Scientist: The target is a DUF4258 domain-containing protein from Cyanophyceae, possibly just one domain of it. The site takes in a helix, neighbouring strands and loops near the N-terminus.

The target sequence is MAWKAEQEKREWHPATHSNRCFDIEKRLRDEGLDVKLVEYARTTDSILKVACIFEGPDADPHAERWKSYQETD

The starting antibody Fv, numbered sequentially along each chain, is VH: EVQLQQSGAELVKPGSSVKISCKTSGDTFDVELLNWVKQSHGKSLEWIGNILLEYAITRYNQKFKGKATLTVDKSSSTAYIQLNSLTSEDSAVYYCARRDIDDDDDDLDEFVYWGQGTTLTVSS VL: DIVMTQSPASLSASVGDTVTITCRASEFLLSPATWYQQKQGGSPQLLVYADNNRDDAVPSRFSGSGSGTQFSLKINRLQPEDFGTYYCQHNTISGSAFGGGTKLEIK

Colleague: The structures and binding outcomes are all predictions, with no measurements behind them. Each candidate is compared with the template, the best design up to that point.

Scientist: Is heavy tyrosine 55 to lysine, with heavy leucine 108 to tyrosine, worth pursuing?

Colleague: No, it is predicted to bind far worse. In the template, Tyr55 in CDR-H2 hydrogen-bonds to target Asp23 and rests against Lys26, while Leu108 in CDR-H3 meets target Tyr40. The candidate has no reliable pose, so its contacts can't tell us which substitution is responsible.

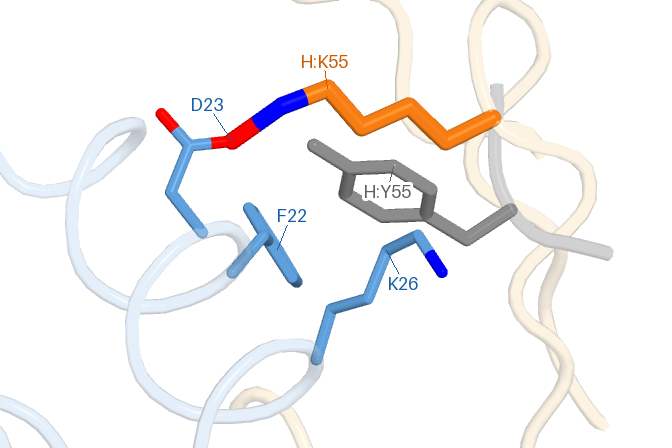
Heavy tyrosine 55 to lysine near target Phe22, Asp23 and Lys26, with the old side chain gray, the new one orange and target residues blue. Throughout, dashed lines are the polar contacts of just the one model drawn; some don't hold up in repeat predictions, and the text doesn't count them.

Scientist: Does heavy leucine 52 to asparagine leave binding intact?

Colleague: Yes, predicted binding improves, and this becomes the template. Leu52 in CDR-H2 packs against target Phe22, whereas the polar asparagine only grazes it. Heavy Asp30 also loses its salt bridge to target Arg20, so the contacts don't explain the gain.

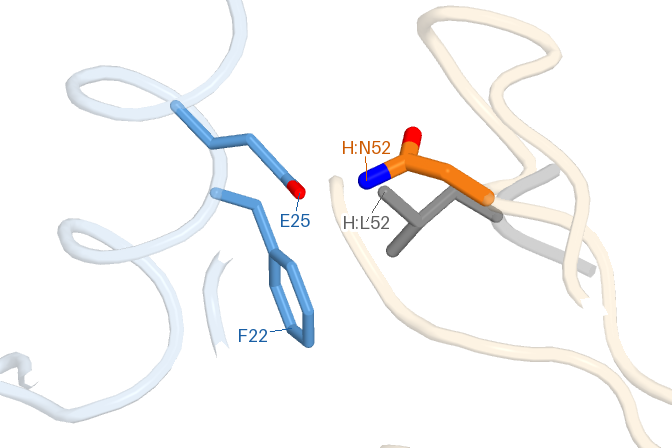
Heavy leucine 52 to asparagine, beside target Phe22 and Glu25.

Scientist: Might heavy isoleucine 101 to phenylalanine, with light leucine 30 to arginine, bind more poorly?

Colleague: No, it is expected to bind better, and both carry forward. In CDR-H3, Phe101 lies against target His17 and Asn19, which isoleucine hardly reaches. In CDR-L1, Arg30 keeps leucine's contact with target Met1, adds Trp3 and forms a salt bridge with Glu39. Heavy Asp106 gains hydrogen bonds to target Ser18, though heavy Asp105 loses one to Arg42. The broader ring and the complementary charge could both help.

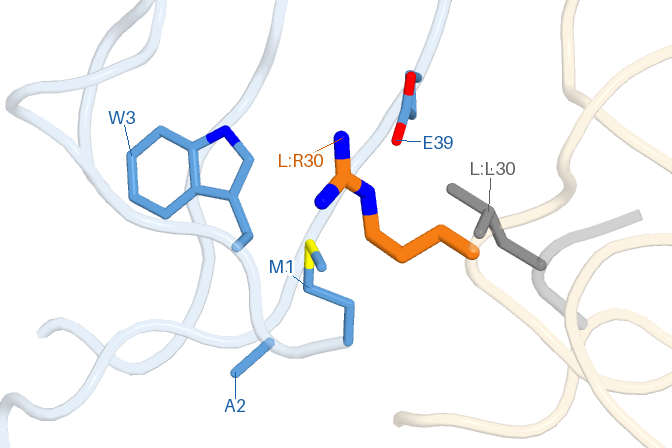
Light leucine 30 to arginine, with target Met1, Ala2, Trp3 and Glu39.

Scientist: Is binding preserved, improved or reduced after light serine 31 to asparagine and light threonine 92 to leucine?

Colleague: Improved, by prediction, so the template takes both. Position 31 in CDR-L1 has no stable contact either way. In CDR-L3, Thr92 only brushes target Val38, while Leu92 packs against Glu39. Light Ile93 and Ser94 gain backbone-to-backbone hydrogen bonds with Val38, suggesting that the loop settles along the target strand. Neither substitution is tested alone.

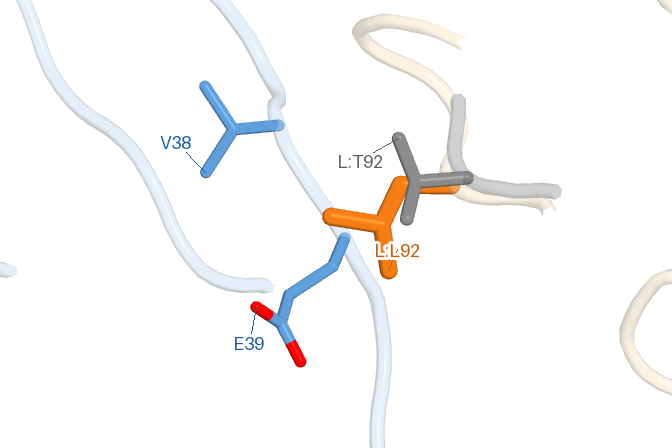
Light threonine 92 to leucine, beside target Val38 and Glu39.

Scientist: Does heavy aspartate 107 to serine compromise binding?

Colleague: No, it roughly matches the template in prediction and isn't adopted. Both side chains at this CDR-H3 position only skim target Arg42, so the negative charge probably contributes little.

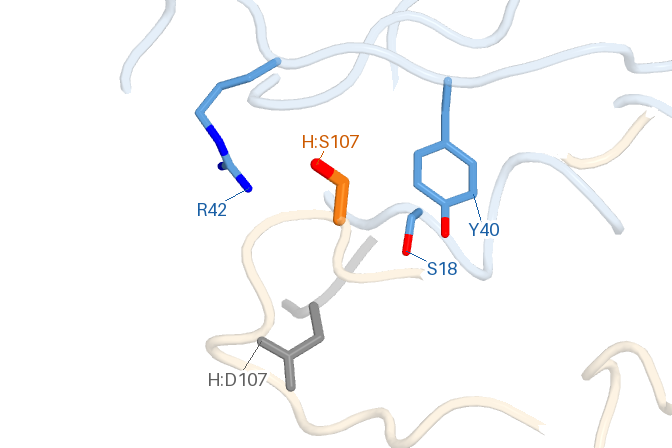
Heavy aspartate 107 to serine near target Ser18, Tyr40 and Arg42, with the old binder laid onto the new pose.

Scientist: Does heavy phenylalanine 111 to glutamate retain, exceed or fall short of the template's binding?

Colleague: It is predicted to fall short. Neither residue makes steady target contact, yet the pose shifts. Heavy Arg99 loses its hydrogen bonds to target Ser18 and Tyr40, and heavy Phe101 trades His17 for Tyr40. The ring may support the base of CDR-H3 in a way a charged side chain cannot.

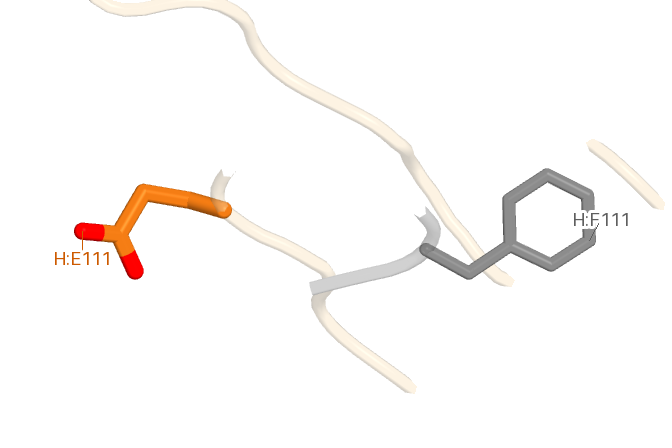
Heavy phenylalanine 111 to glutamate, with the old binder laid onto the new pose and no target residue close enough to draw.

Scientist: Is light arginine 30 to phenylalanine, plus light serine 94 to proline, worth taking further?

Colleague: No, computed binding is much worse. Phe30 contacts target Ala2 and Trp3 but loses the Glu39 salt bridge and the backbone hydrogen bond to Met1. Pro94 packs against target Leu37 and Val38, but without serine's hydrogen bonds to Val38; proline has neither a backbone NH nor a hydroxyl to offer. Nonpolar contact apparently can't replace these polar links.

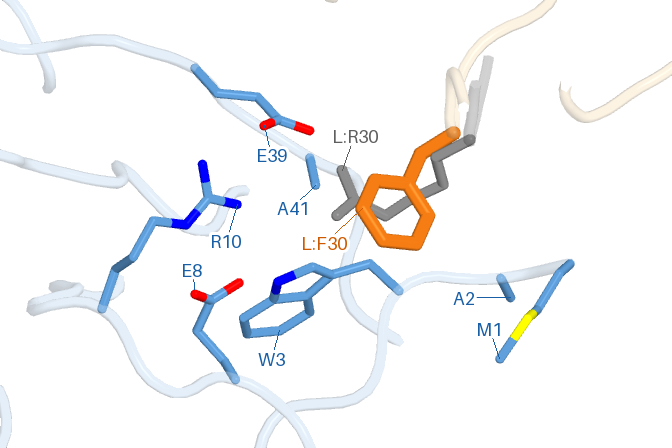
Light arginine 30 to phenylalanine, with target residues including Ala2, Trp3 and Glu39.

Scientist: Do heavy aspartate 30 to leucine and heavy leucine 33 to isoleucine leave binding intact?

Colleague: Yes, predicted binding is essentially unchanged, and the template stays. Both are in CDR-H1. Position 30 has no lasting contact as either residue, and Ile33 sits against target Phe22 as leucine does. Either branched hydrophobe seems to suit that ring.

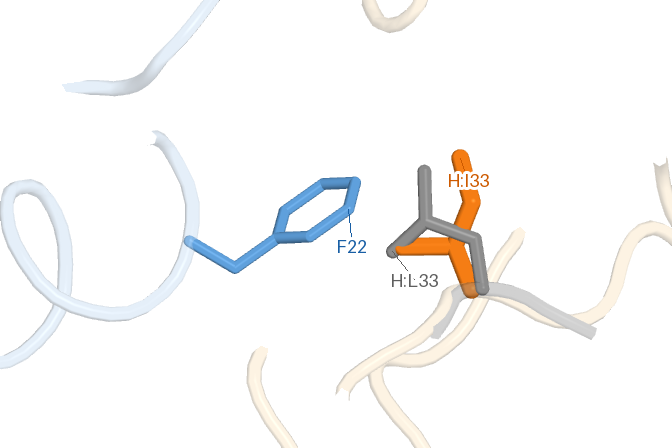
Heavy leucine 33 to isoleucine, beside target Phe22.

Scientist: Should we expect poorer binding from light phenylalanine 28 to methionine with light arginine 30 to lysine?

Colleague: Yes, poorer binding is expected. In CDR-L1, Met28 loses phenylalanine's contact with target Met1. Lys30 keeps the Glu39 salt bridge but gives up the packing against Met1 and Trp3 and the backbone hydrogen bond. Charge alone may be insufficient here, since arginine's flat guanidinium group also offers a packing surface.

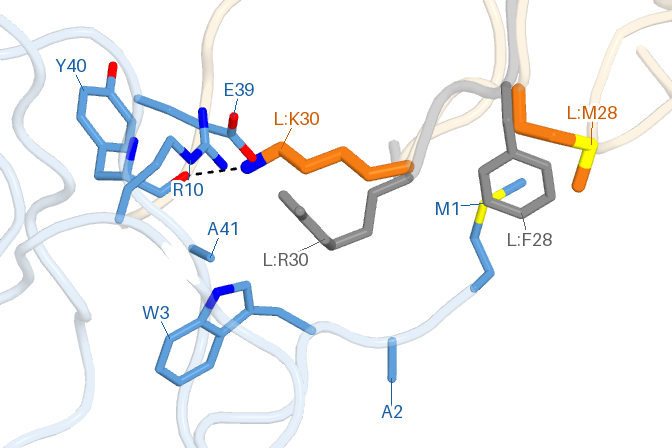
Light arginine 30 to lysine and phenylalanine 28 to methionine, with target residues including Met1, Trp3 and Glu39.

Scientist: With heavy isoleucine 57 to threonine and light serine 94 to asparagine, is binding preserved, improved or reduced?

Colleague: Reduced, in the model. Ile57 in CDR-H2 packs against target Glu25 and Arg29, and the smaller threonine loses both. Asn94 leaves target Val38 to touch Lys36 and hydrogen-bond to the Leu37 backbone, while light Ile93 loses its own backbone bond to Val38. Either the helix contact or the strand pairing could account for the drop.

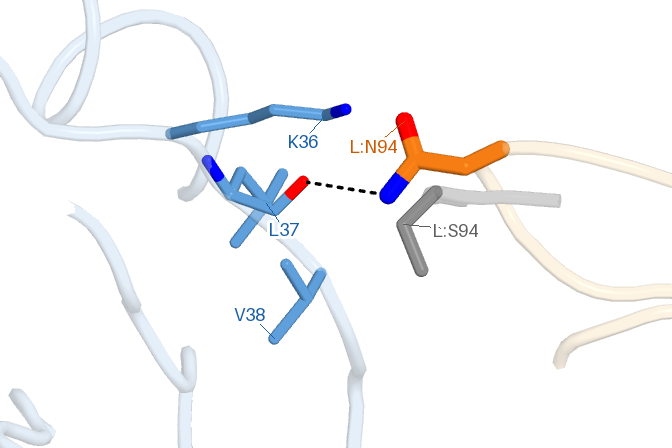
Light serine 94 to asparagine, along target Lys36, Leu37 and Val38.

Scientist: Does heavy aspartate 103 to tyrosine compromise binding?

Colleague: No, it is predicted to be about level, so it isn't kept. Asp103 in CDR-H3 hydrogen-bonds through its backbone to target His17. Tyrosine instead packs against His17 and hydrogen-bonds to Asn19, while heavy Asp106 loses its His17 contact. It looks like an even exchange.

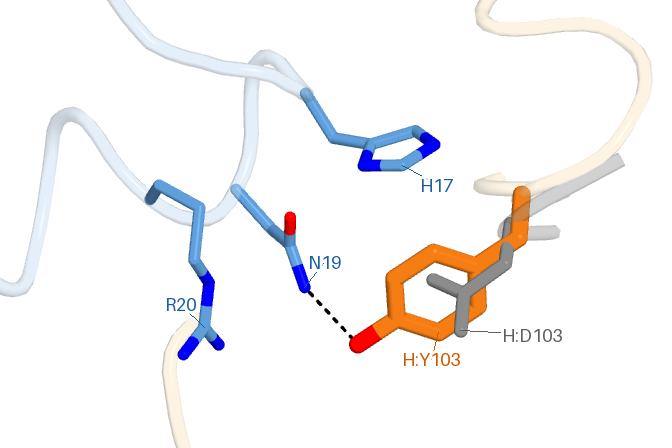
Heavy aspartate 103 to tyrosine, near target His17, Asn19 and Arg20.

Scientist: Does heavy arginine 99 to tyrosine retain, exceed or fall short?

Colleague: Its predicted binding falls short. Arg99 in CDR-H3 hydrogen-bonds to target Ser18 and Tyr40, while tyrosine finds no steady partner. Heavy Phe101 and Asp106 also come off target His17. Arginine's reach and multiple hydrogen-bond donors probably help position the loop.

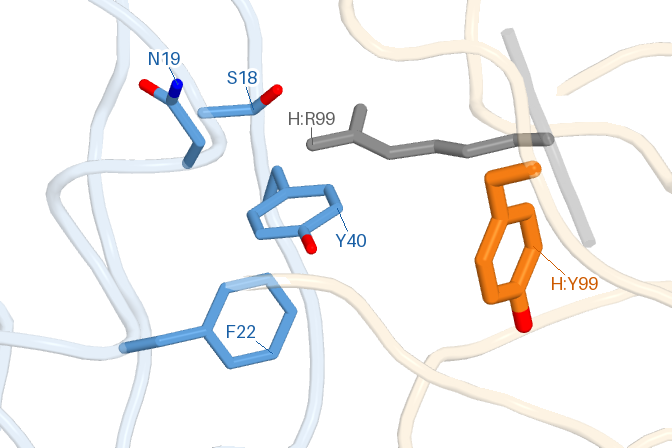
Heavy arginine 99 to tyrosine, with target Ser18, Asn19, Phe22 and Tyr40.

Scientist: Is heavy tyrosine 55 to lysine worth pursuing alongside light arginine 30 to asparagine?

Colleague: No, it is modelled as far worse. Lys55 forms a salt bridge with target Asp23 and contacts Asn19 and Phe22, but leaves Lys26, whose like charge may repel it. Asn30 touches target Arg10 and loses Met1, Trp3 and Glu39. The pose shifts, and the new salt bridge evidently doesn't compensate.

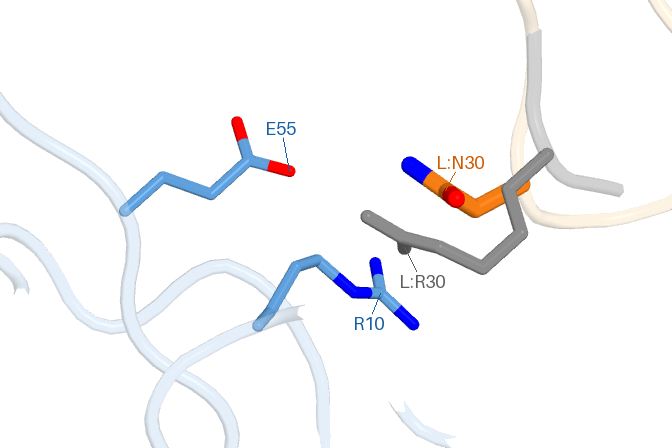
Light arginine 30 to asparagine near target Arg10 and Glu55, with the old binder laid onto the new pose.

Scientist: Does binding survive heavy aspartate 103 to serine with light phenylalanine 28 to serine?

Colleague: Yes, it is predicted to be about the same, and we keep the template. Ser103 only grazes target His17, without aspartate's backbone hydrogen bond, and Ser28 loses the Met1 contact. Both contacts seem dispensable, which points toward Lys30 as the problem in the earlier candidate carrying light Met28.

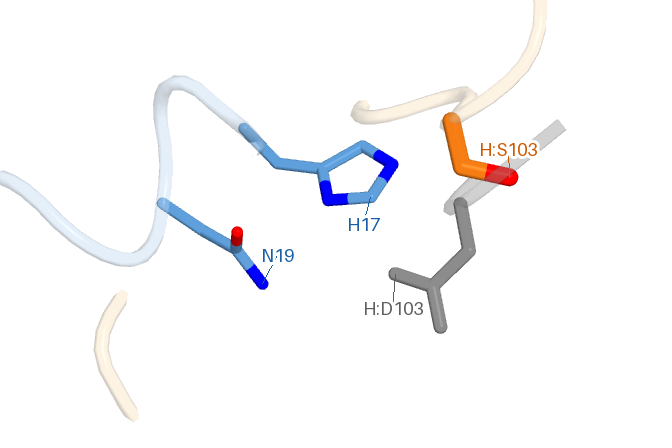
Heavy aspartate 103 to serine, near target His17 and Asn19.

Scientist: Might heavy tyrosine 55 to histidine, with heavy leucine 108 to glutamate, bind more poorly?

Colleague: Yes, that is the prediction. His55 retains the hydrogen bond to target Asp23 and the Lys26 contact, but packs against Phe22 instead of Asp23. Position 108 hardly meets target Tyr40 as either residue. Heavy Asp106 loses a hydrogen bond to the target Ser18 backbone, but these small changes don't clearly explain the result.

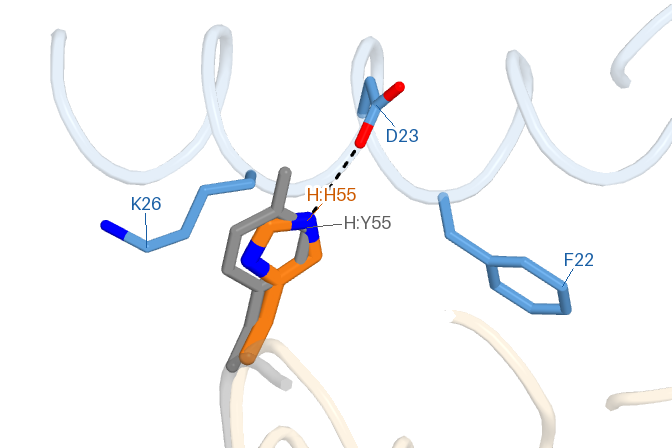
Heavy tyrosine 55 to histidine, with target Phe22, Asp23 and Lys26.

Scientist: Is binding preserved, improved or reduced by heavy aspartate 106 to serine?

Colleague: Preserved, as computed, with no change of template. Asp106 in CDR-H3 contacts target His17 and hydrogen-bonds to Ser18 and Arg42. Serine loses the Arg42 bond but keeps His17 and holds Ser18 through its own backbone, so the carboxylate appears unnecessary.

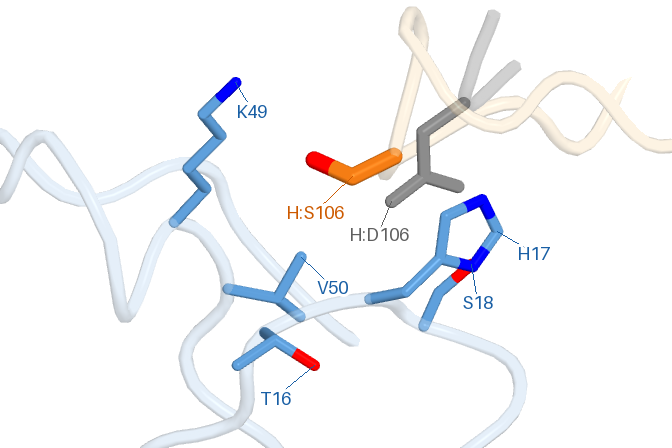
Heavy aspartate 106 to serine, with target residues including His17, Ser18 and Val50.

Scientist: Do light arginine 30 to histidine and light leucine 92 to phenylalanine compromise binding?

Colleague: Yes, predicted binding suffers. His30 keeps only a faint contact with target Met1, losing Trp3 and the Glu39 salt bridge. Phe92 just brushes target Val38, where leucine packs against Glu39. Both positions let go of Glu39, perhaps because histidine is shorter and mostly neutral and the phenyl ring fits less well.

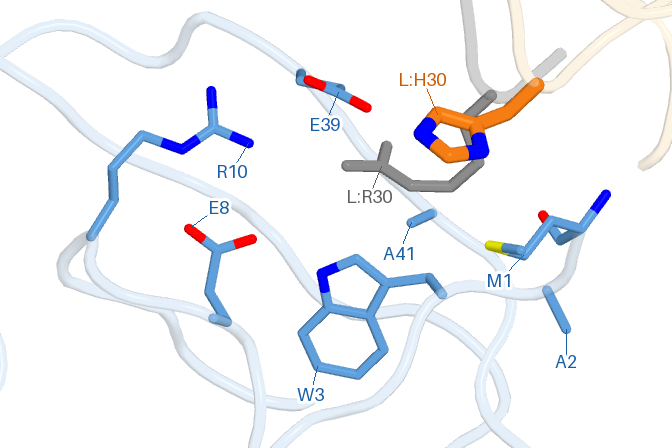
Light arginine 30 to histidine, with target residues including Met1, Trp3 and Glu39.

Scientist: Does heavy glutamate 32 to glutamine, with heavy isoleucine 57 to leucine, retain, exceed or fall short?

Colleague: It is expected to fall short. In CDR-H1, Gln32 hydrogen-bonds to target Asn19, which glutamate hardly contacts. Leu57 keeps target Glu25 but loses Arg29, and heavy Asp106 loses its hold on His17 and Ser18. Isoleucine's branching may fit the helix better, though neither substitution is isolated.

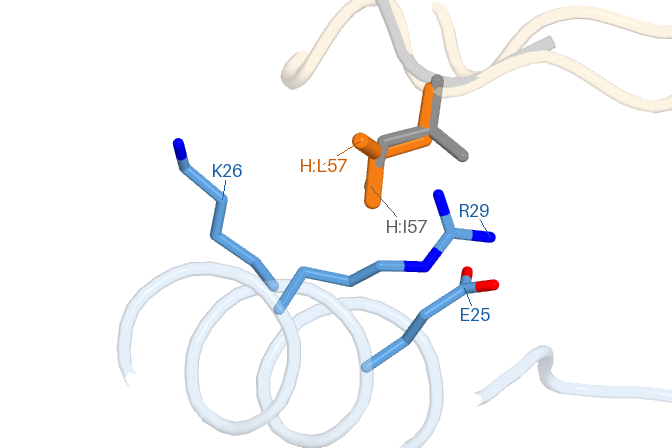
Heavy isoleucine 57 to leucine, beside target Glu25, Lys26 and Arg29.

Scientist: Which design comes out best overall?

Colleague: The template with heavy Asn52 and Phe101 and light Arg30, Asn31 and Leu92. It is predicted to bind far better than the start, with a confidently modelled interface.

Its sequence is VH: EVQLQQSGAELVKPGSSVKISCKTSGDTFDVELLNWVKQSHGKSLEWIGNINLEYAITRYNQKFKGKATLTVDKSSSTAYIQLNSLTSEDSAVYYCARRDFDDDDDDLDEFVYWGQGTTLTVSS VL: DIVMTQSPASLSASVGDTVTITCRASEFLRNPATWYQQKQGGSPQLLVYADNNRDDAVPSRFSGSGSGTQFSLKINRLQPEDFGTYYCQHNLISGSAFGGGTKLEIK

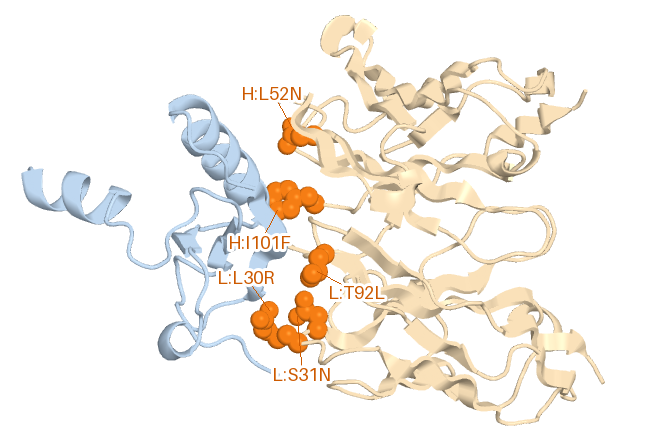
The whole final complex, with the target pale blue, the binder pale orange and side chains that differ from the start as orange spheres.

Scientist: What does this target want from a binder?

Colleague: Along the target helix, the predictions favor a branched hydrophobe at heavy 33 against Phe22, heavy Tyr55 at Asp23 and Lys26, and heavy Ile57 across Glu25 and Arg29. Heavy Arg59 pairs with Glu25 but is never varied, and heavy 52 does better as asparagine than leucine. In CDR-H3, they favor Arg99 linking target Ser18 and Tyr40, and Phe101 against His17 and Asn19.

On the light chain, they favor Arg30, which combines packing against target Met1 and Trp3 with a salt bridge to Glu39. Leu92, Ile93 and a small, hydrogen-bonding Ser94 follow the target strand around Val38. The evidence for heavy 55, 57 and 101 and light 30, 92 and 94 comes from paired substitutions, so it is less certain.

Heavy 30, 103, 106 and 107 and light 28 tolerate the changes tried. The predictions argue against lysine at heavy 55, replacing light Arg30 or heavy Arg99, disturbing the backbone pairing with target Val38, and putting glutamate in place of heavy Phe111, even though that ring makes no steady contact with the target.